Single and grouped side-chain replacements in an 80-residue minibinder against a flavodoxin

The target was a flavodoxin from Candidatus Hydrogenedentes; flavodoxins are small electron-transfer proteins that carry a flavin cofactor. The binder was a helical minibinder of 80 residues.

Target sequence: MGSVSIIYGSTTGNTEEVAELVARELNGSVQVIKDIAKASAADFSAAEILLLGTSTWDDGQLQQDWEYFFPQLDTIDLTGKKVALFGLGNAQGFSGQFVDALGKLYHKIAERGATICGFWPTDGYTYKSSGAVLNGHFCGLALDQENDRQKTPQRVKAWVAQIRQEMNF
Starting design: MSELEEFRKRLEFYWENYRTERSMTRQLLYLEYEYERYKDEDPEIAELIKEYIKKLLKLMKKNGIDVEESKKEFKKYFNI

This is the structural model for those sequences.
Amino acid sequence: MGSVSIIYGSTTGNTEEVAELVARELNGSVQVIKDIAKASAADFSAAEILLLGTSTWDDGQLQQDWEYFFPQLDTIDLTGKKVALFGLGNAQGFSGQFVDALGKLYHKIAERGATICGFWPTDGYTYKSSGAVLNGHFCGLALDQENDRQKTPQRVKAWVAQIRQEMNF
Amino acid sequence: MSELEEFRKRLEFYWENYRTERSMTRQLLYLEYEYERYKDEDPEIAELIKEYIKKLLKLMKKNGIDVEESKKEFKKYFNI
Repeated sequence: MGSVSIIYGSTTGNTEEVAELVARELNGSVQVIKDIAKASAADFSAAEILLLGTSTWDDGQLQQDWEYFFPQLDTIDLTGKKVALFGLGNAQGFSGQFVDALGKLYHKIAERGATICGFWPTDGYTYKSSGAVLNGHFCGLALDQENDRQKTPQRVKAWVAQIRQEMNF
Repeated sequence: MSELEEFRKRLEFYWENYRTERSMTRQLLYLEYEYERYKDEDPEIAELIKEYIKKLLKLMKKNGIDVEESKKEFKKYFNI
């Protein structure tokens, strides 16, 4: 069983709360939970499995601590790593950019050579457009703590079960 | 690098890069949130945050931004 780390970017606490929920659903399988604001390149290279989380801000912008970190990612090789992503959005407030930051994080991580798992159905979501949808699926777990908070526990539970299987941990 | 020095570098990055009314409003709310987290745990970081809040409010006023109205509009989309 490979080491599992959760690394998240959180501006006002919602993504941190979700990261903690994901860790609880993993029932002790997580070795590290860390805010990207306090992370280094070593935190990415140390884990075999990375669960990465971000919120979406403004008009589809990446969470600001991830933006600060992104140049460092350009120097990190994630070949051989398995990565799954989760992202928070606001389908009513930002219906045209729903979880766009999830898509931005996906493309950056894919550029670094990671095997990305945890693609998630768009069924049950209402939005106009999203930069996180690839071939009809979200490129990670999409969550909406503003409009759909009550669905988050079940979505996280199901997603964790899915990625345990896909990533073999 | 010390935790204070790393925090300063992040705050300077946000200061330099987030200059629209919406992003400055987000920064103000972020800084107020972080101040509450640090004010009793790390007075040096808390003072640094207050320094950036003061600079940001001055810039927002200079740009003609009604701070309370901008916060109100921002909060329509986020539960903050």

Every structure and every verdict below is a prediction model's reading of the interface, not a laboratory measurement.

In the starting model, the first two helices of the binder supplied most of the contacts. On helix 1, Arg10 lay against target Ala37 and Tyr68 and paired with the charge of target Asp65. Phe13 rested on target Glu67 and Tyr68, and Tyr14 covered target Gln64 and hydrogen-bonded to Asp65. On helix 2, Arg26 sat on target Trp57 with a salt bridge to Asp58, Gln27 hydrogen-bonded to target Gln64, and Tyr30 and Tyr33 reached target Thr11 and Thr12. The binder's C-terminal end added Phe74 and Phe78 against target Trp57, with Phe78 also meeting target Phe94. The site is therefore mixed: aromatic surfaces at Trp57, Tyr68 and Phe94, set among acidic residues. Each round below was judged against the current lead, which at the outset was this design.

Round 1 combined p.Phe13Tyr, p.Gln27Arg and p.Tyr33Phe. In the lead, Phe13 touched target Glu67 and Tyr68, Gln27 hydrogen-bonded to Gln64, and Tyr33 lay on Thr12. The predicted effect was strongly negative, and the lead was kept. The model did not settle on a reliable placement for the variant, so no new contacts can be read and the three replacements cannot be separated.

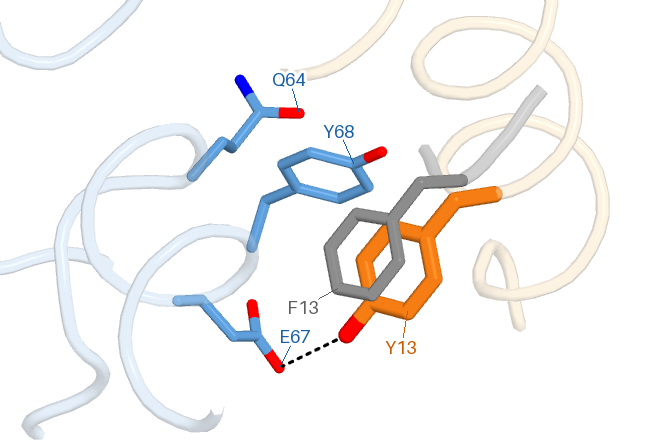
Close-up of p.Phe13Tyr, with the old side chain in gray, the new one in orange and target residues Gln64, Glu67 and Tyr68 in blue. Here and below, any dashes link polar atoms that lie close in one sampled model; the discussion ignores those that don't recur across predictions.

Round 2 tested p.Glu6Trp alone, on helix 1, where Glu6 made only marginal contact with target Tyr68. The variant was much less likely to bind, by the model, and was set aside. Its placement was too uncertain to interpret, and the slight contact of the old residue does not explain so large a loss.

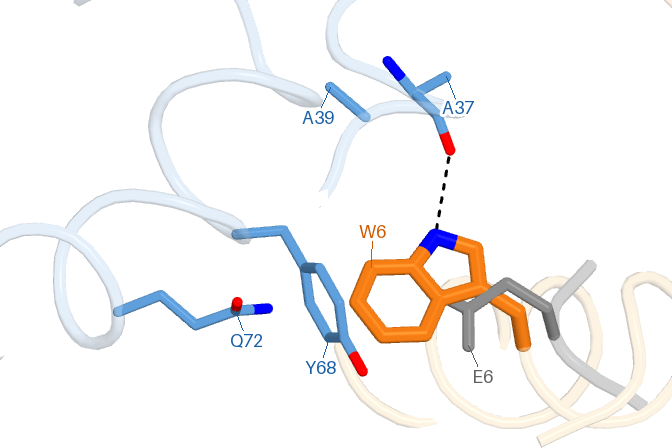
Close-up of p.Glu6Trp near target residues Ala37, Ala39, Tyr68 and Gln72.

Round 3 tested p.Arg37Lys on helix 2. Arg37 had no lasting contact with the target. Predicted binding was essentially unchanged, and the lead stayed as it was. Lys37 came just within reach of target Asp35. Both side chains are positively charged, which probably accounts for the even result.

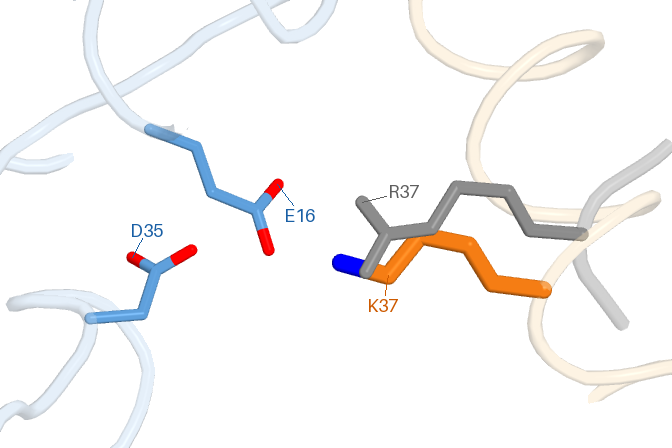
Close-up of p.Arg37Lys beside target residues Glu16 and Asp35.

Round 4 joined p.Glu6Lys, p.Arg37Gln and p.Phe78Leu. Glu6 grazed target Tyr68, Arg37 had no steady partner, and Phe78 packed between target Trp57 and Phe94. A large predicted loss followed, and none of the three was carried forward. No dependable pose emerged. The loss of an aromatic ring beside two target aromatics may have contributed, but the grouping leaves this open.

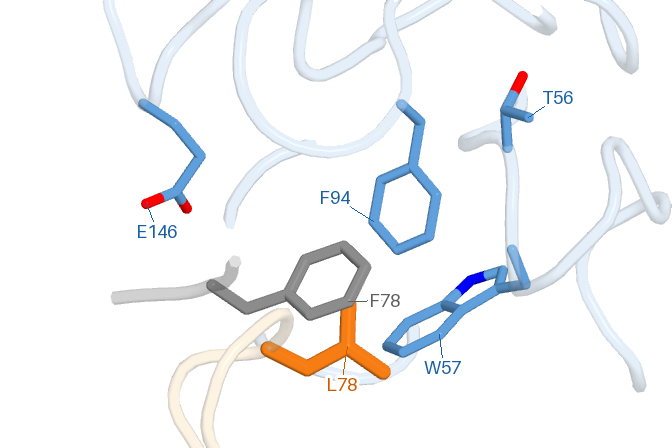
Close-up of p.Phe78Leu with target residues Thr56, Trp57, Phe94 and Glu146.

Round 5 brought together p.Arg10Trp, p.Arg37Lys and p.Phe78Tyr. Arg10 held the salt bridge to target Asp65, Arg37 was again without a steady contact, and Phe78 covered Trp57 and Phe94. Predicted binding was far weaker, and the lead was retained. The new side chains could not be placed reliably. Since p.Arg37Lys had been neutral alone, suspicion falls on the other two; tryptophan cannot replace arginine's charge opposite Asp65.

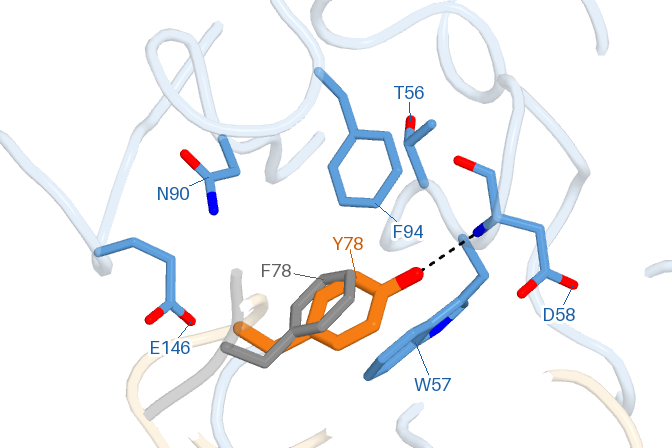
Close-up of p.Phe78Tyr with target residues Thr56, Trp57, Asp58, Asn90, Phe94 and Glu146.

Round 6 paired p.Phe13Ile and p.Tyr14Gln with p.Arg37Asn. Phe13 lay on target Glu67 and Tyr68, Tyr14 covered Gln64 and hydrogen-bonded to Asp65, and Arg37 had no steady contact. The modelled interaction became weaker, and the lead was unchanged. Ile13 kept Tyr68 but lost Glu67, Gln14 made only faint contact with Gln64 and Asp65, and the backbone of Asn37 hydrogen-bonded to target Lys38. The smaller, non-aromatic side chains at 13 and 14 plausibly covered less surface.

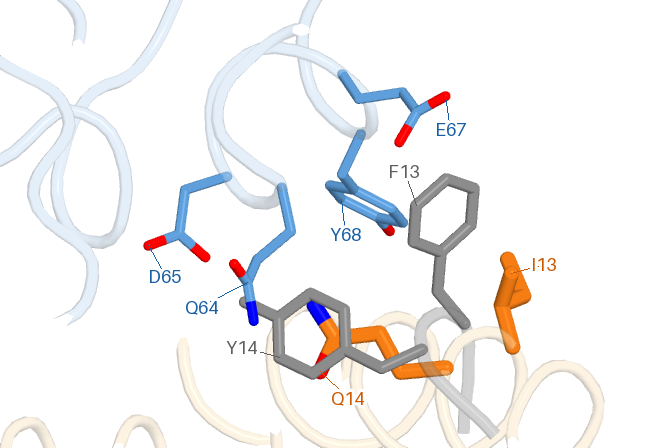
Close-up of p.Phe13Ile and p.Tyr14Gln with target residues Gln64, Asp65, Glu67 and Tyr68.

Round 7 made one replacement, p.Glu34Gln, on helix 2. Glu34 had no settled contact with the target. The predicted gain was large, and the variant became the current lead. Gln34 sat loosely near target Ser10, Asp35 and Asp65, while Tyr14 picked up hydrogen bonds to the backbone of Gln64 and Asp65. A likely reason is that glutamine removed a negative charge from an acidic neighborhood.

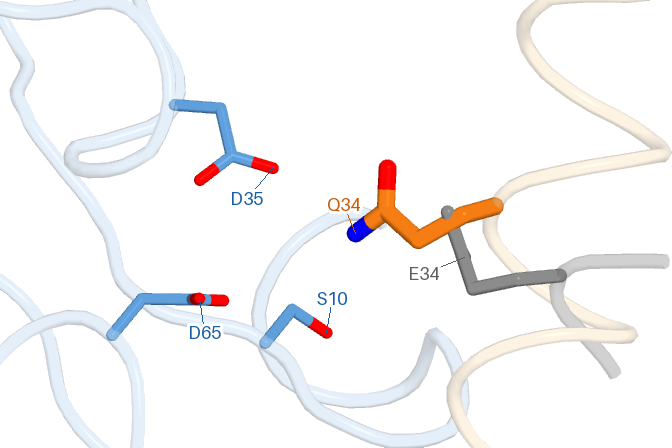
Close-up of p.Glu34Gln with target residues Ser10, Asp35 and Asp65.

Round 8 tested p.Tyr30Phe against this new lead, in which Tyr30 packed on target Thr11, Gln64 and Asp65 and hydrogen-bonded to Asp65. The predicted effect was negative, so Tyr30 stayed. Phe30 kept contact only with Thr11, and the side-chain hydrogen bonds from Tyr14 to the target backbone also disappeared. The two residues differ by a single hydroxyl, so the lost hydrogen bond to Asp65 is the probable cause.

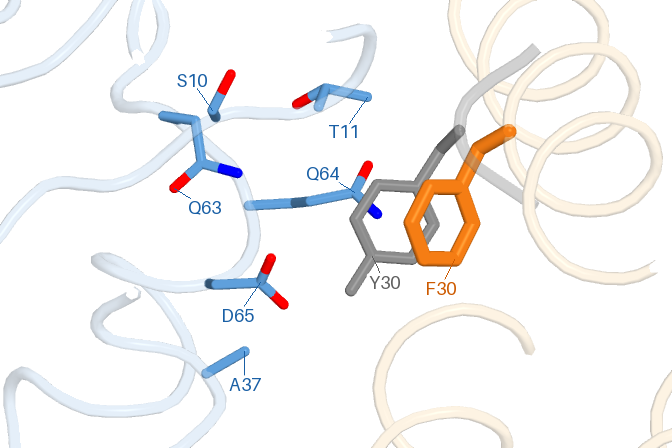
Close-up of p.Tyr30Phe with target residues Ser10, Thr11, Ala37, Gln63, Gln64 and Asp65.

Round 9 coupled p.Arg10Glu with p.Tyr14Arg. Arg10 paired with target Asp65 and hydrogen-bonded to the backbone of Ala37; Tyr14 hydrogen-bonded to Asp65 and packed on Gln64 and Tyr68. By the model, the double variant was far less likely to bind, and it was dropped. Its pose could not be trusted. Glu10 would place a negative charge where Arg10 had met Asp65, a probable source of repulsion, though the share of each replacement is unknown.

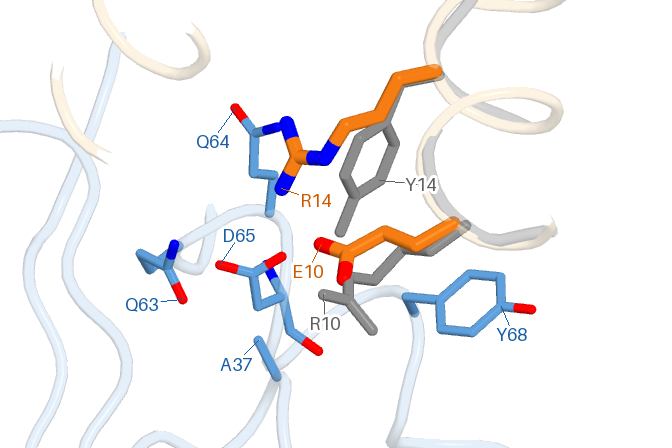
Close-up of p.Tyr14Arg and p.Arg10Glu, laid onto the earlier design's pose, with target residues Ala37, Gln63, Gln64, Asp65 and Tyr68.

Round 10 combined p.Phe13Tyr with p.Arg22Lys. Phe13 rested on target Tyr68, and Arg22, at the start of helix 2, was only marginally in contact with Asp58. Predicted binding grew stronger, and both replacements were carried forward. Tyr13 stayed on Tyr68, while Lys22 settled against Asp58. The better contact between opposite charges at 22 may have helped, but the pair was not split. Tyr13 had also been present in the failed set of round 1, so its setting evidently matters.

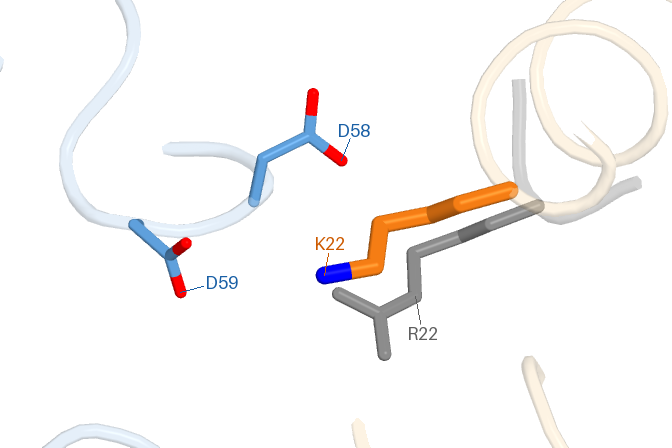
Close-up of p.Arg22Lys with target residues Asp58 and Asp59.

Round 11 returned to p.Arg37Lys. In the current lead, Arg37 hydrogen-bonded to target Tyr8 and formed salt bridges with Glu16 and Asp35. The model saw no real difference, and Arg37 remained. Lys37 kept Tyr8 and Asp35 but gave up Glu16. Retained positive charge is again the simplest explanation.

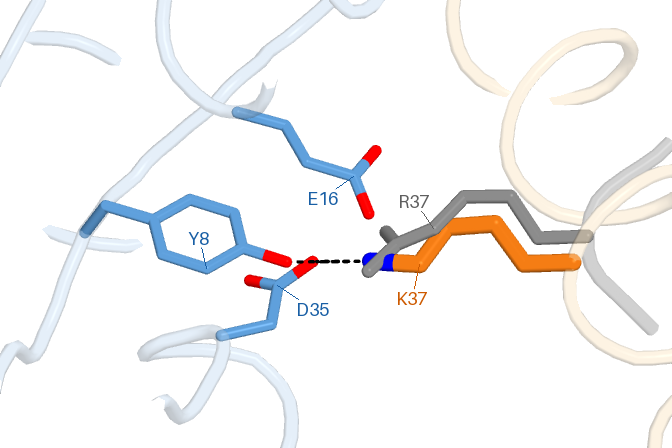
Close-up of p.Arg37Lys with target residues Tyr8, Glu16 and Asp35.

Round 12 joined p.Tyr13Met and p.Lys22Gln. Tyr13 lay on target Tyr68, and Lys22 on Asp58. A large predicted loss resulted, and the lead was kept. Met13 still covered Tyr68, whereas Gln22 hardly reached Asp58. Loss of the positive charge at 22 is one possible reason, but the two changes were made together.

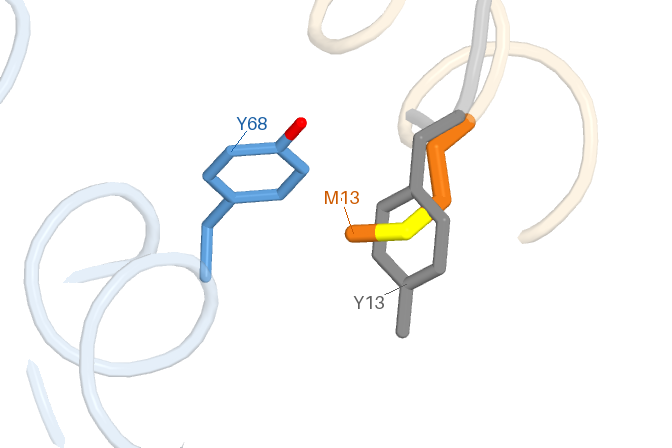
Close-up of p.Tyr13Met with target residue Tyr68.

Round 13 put p.Tyr30Phe together with p.Arg37Lys. Tyr30 packed on target Thr11, Gln64 and Asp65 with a hydrogen bond to Asp65, and Arg37 held Tyr8, Glu16 and Asp35. The modelled interaction was much weaker, and neither change was kept. Phe30 retained all its packing but not the hydrogen bond; Lys37 kept only its salt bridge to Asp35. Because p.Arg37Lys alone had been neutral, the missing hydroxyl at 30 is the likelier culprit.

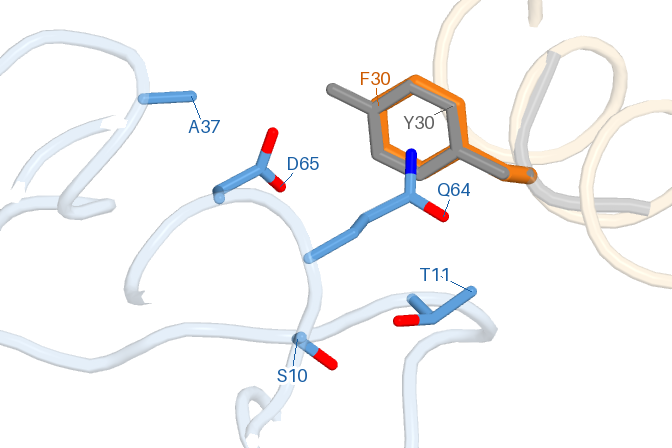
Close-up of p.Tyr30Phe with target residues Ser10, Thr11, Ala37, Gln64 and Asp65.

Round 14 combined p.Arg26Thr and p.Tyr38Asp on helix 2. Arg26 packed on target Thr11 and Trp57, bridged to Asp58 and hydrogen-bonded to Gln64; Tyr38 lay on target Lys38. The pair was less likely to bind, by the model, and the lead stood. Asp38 formed a salt bridge with Lys38, but Thr26 only brushed Thr11 and Gln64. Threonine is short and uncharged, so it probably could not make up for arginine's lost contacts.

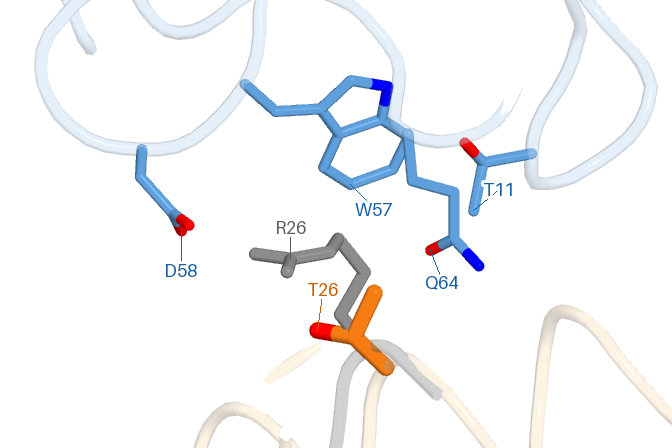
Close-up of p.Arg26Thr with target residues Thr11, Trp57, Asp58 and Gln64.

Round 15 introduced p.Tyr14Leu and p.Gln27Leu. Tyr14 hydrogen-bonded to target Asp65 and the backbone of Gln64 while packing on Gln64 and Tyr68; Gln27 hydrogen-bonded to Gln64. The predicted effect was severely negative, and both were discarded. Leu14 kept only Gln64, and Leu27 had no steady contact. Leucine cannot form side-chain hydrogen bonds, which fits the loss without dividing it between the positions.

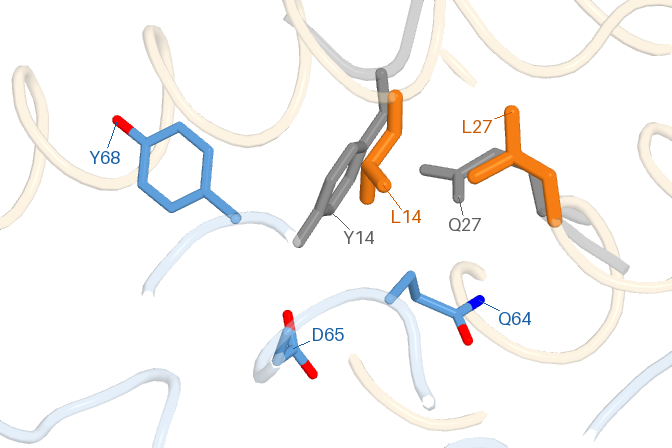
Close-up of p.Tyr14Leu and p.Gln27Leu with target residues Gln64, Asp65 and Tyr68.

Round 16 grouped p.Trp15Tyr, p.Arg37Lys and p.Ile80Val. Trp15 had no steady target contact, Arg37 held Tyr8, Glu16 and Asp35, and Ile80 packed on target Thr12. There was a predicted gain, and all three replacements entered the lead. Tyr15 still lacked a steady contact, Lys37 kept all three partners, and Val80 touched Thr12 and Trp57 only lightly. Elsewhere, binder Glu3 and Asp42 engaged target Lys38. The contacts do not show which replacement brought the gain.

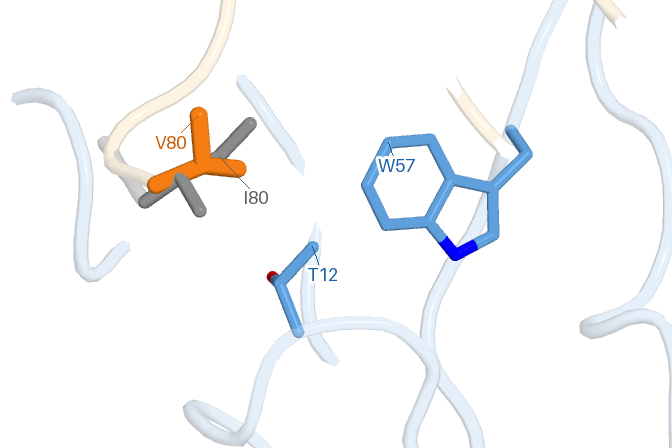
Close-up of p.Ile80Val with target residues Thr12 and Trp57.

The lead after round 16 was the best design overall, with a large predicted gain over the start. It carried p.Phe13Tyr, p.Trp15Tyr, p.Arg22Lys, p.Glu34Gln, p.Arg37Lys and p.Ile80Val.

Final design: MSELEEFRKRLEYYYENYRTEKSMTRQLLYLEYQYEKYKDEDPEIAELIKEYIKKLLKLMKKNGIDVEESKKEFKKYFNV

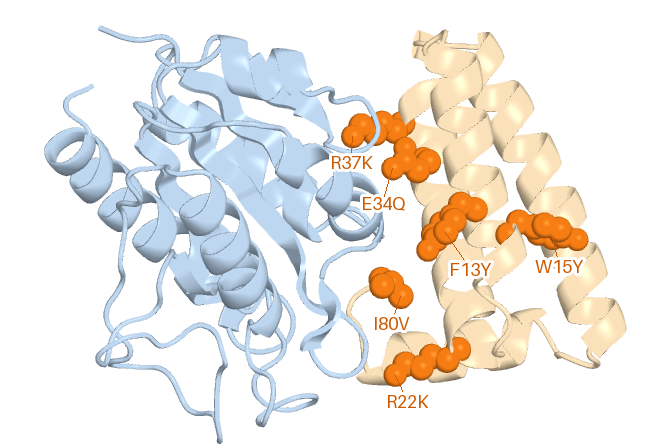
The whole final complex, with the target in pale blue, the binder in pale orange and the side chains that differ from the start as orange spheres.

Taken together, the predictions favored a binder that meets this target's acidic patches with positive or neutral polar side chains and its aromatic surfaces with rings. The clearest single-residue evidence came from two positions. At 34, neutral glutamine was favored over glutamate, and in the final model it hydrogen-bonded to target Asp35. At 30, tyrosine was favored over phenylalanine, consistent with a need for both packing and a hydrogen bond to Asp65.

Position 37 accepted arginine or lysine equally when tested alone, facing target Glu16 and Asp35. Lysine at 22, opposite Asp58, and tyrosine at 13, on Tyr68, were favored as a pair. Tyr14 near Gln64 and Asp65, Arg10 at Asp65, Arg26 at Trp57 and Asp58, Gln27 at Gln64, and Phe78 between Trp57 and Phe94 are best kept: every replacement tried there accompanied a predicted loss, though always within a group.

The predictions advise against adding negative charge beside Asp35 or Asp65, trimming tyrosines that both pack and hydrogen-bond, and placing tryptophan at 6, although the contacts leave that last loss unexplained.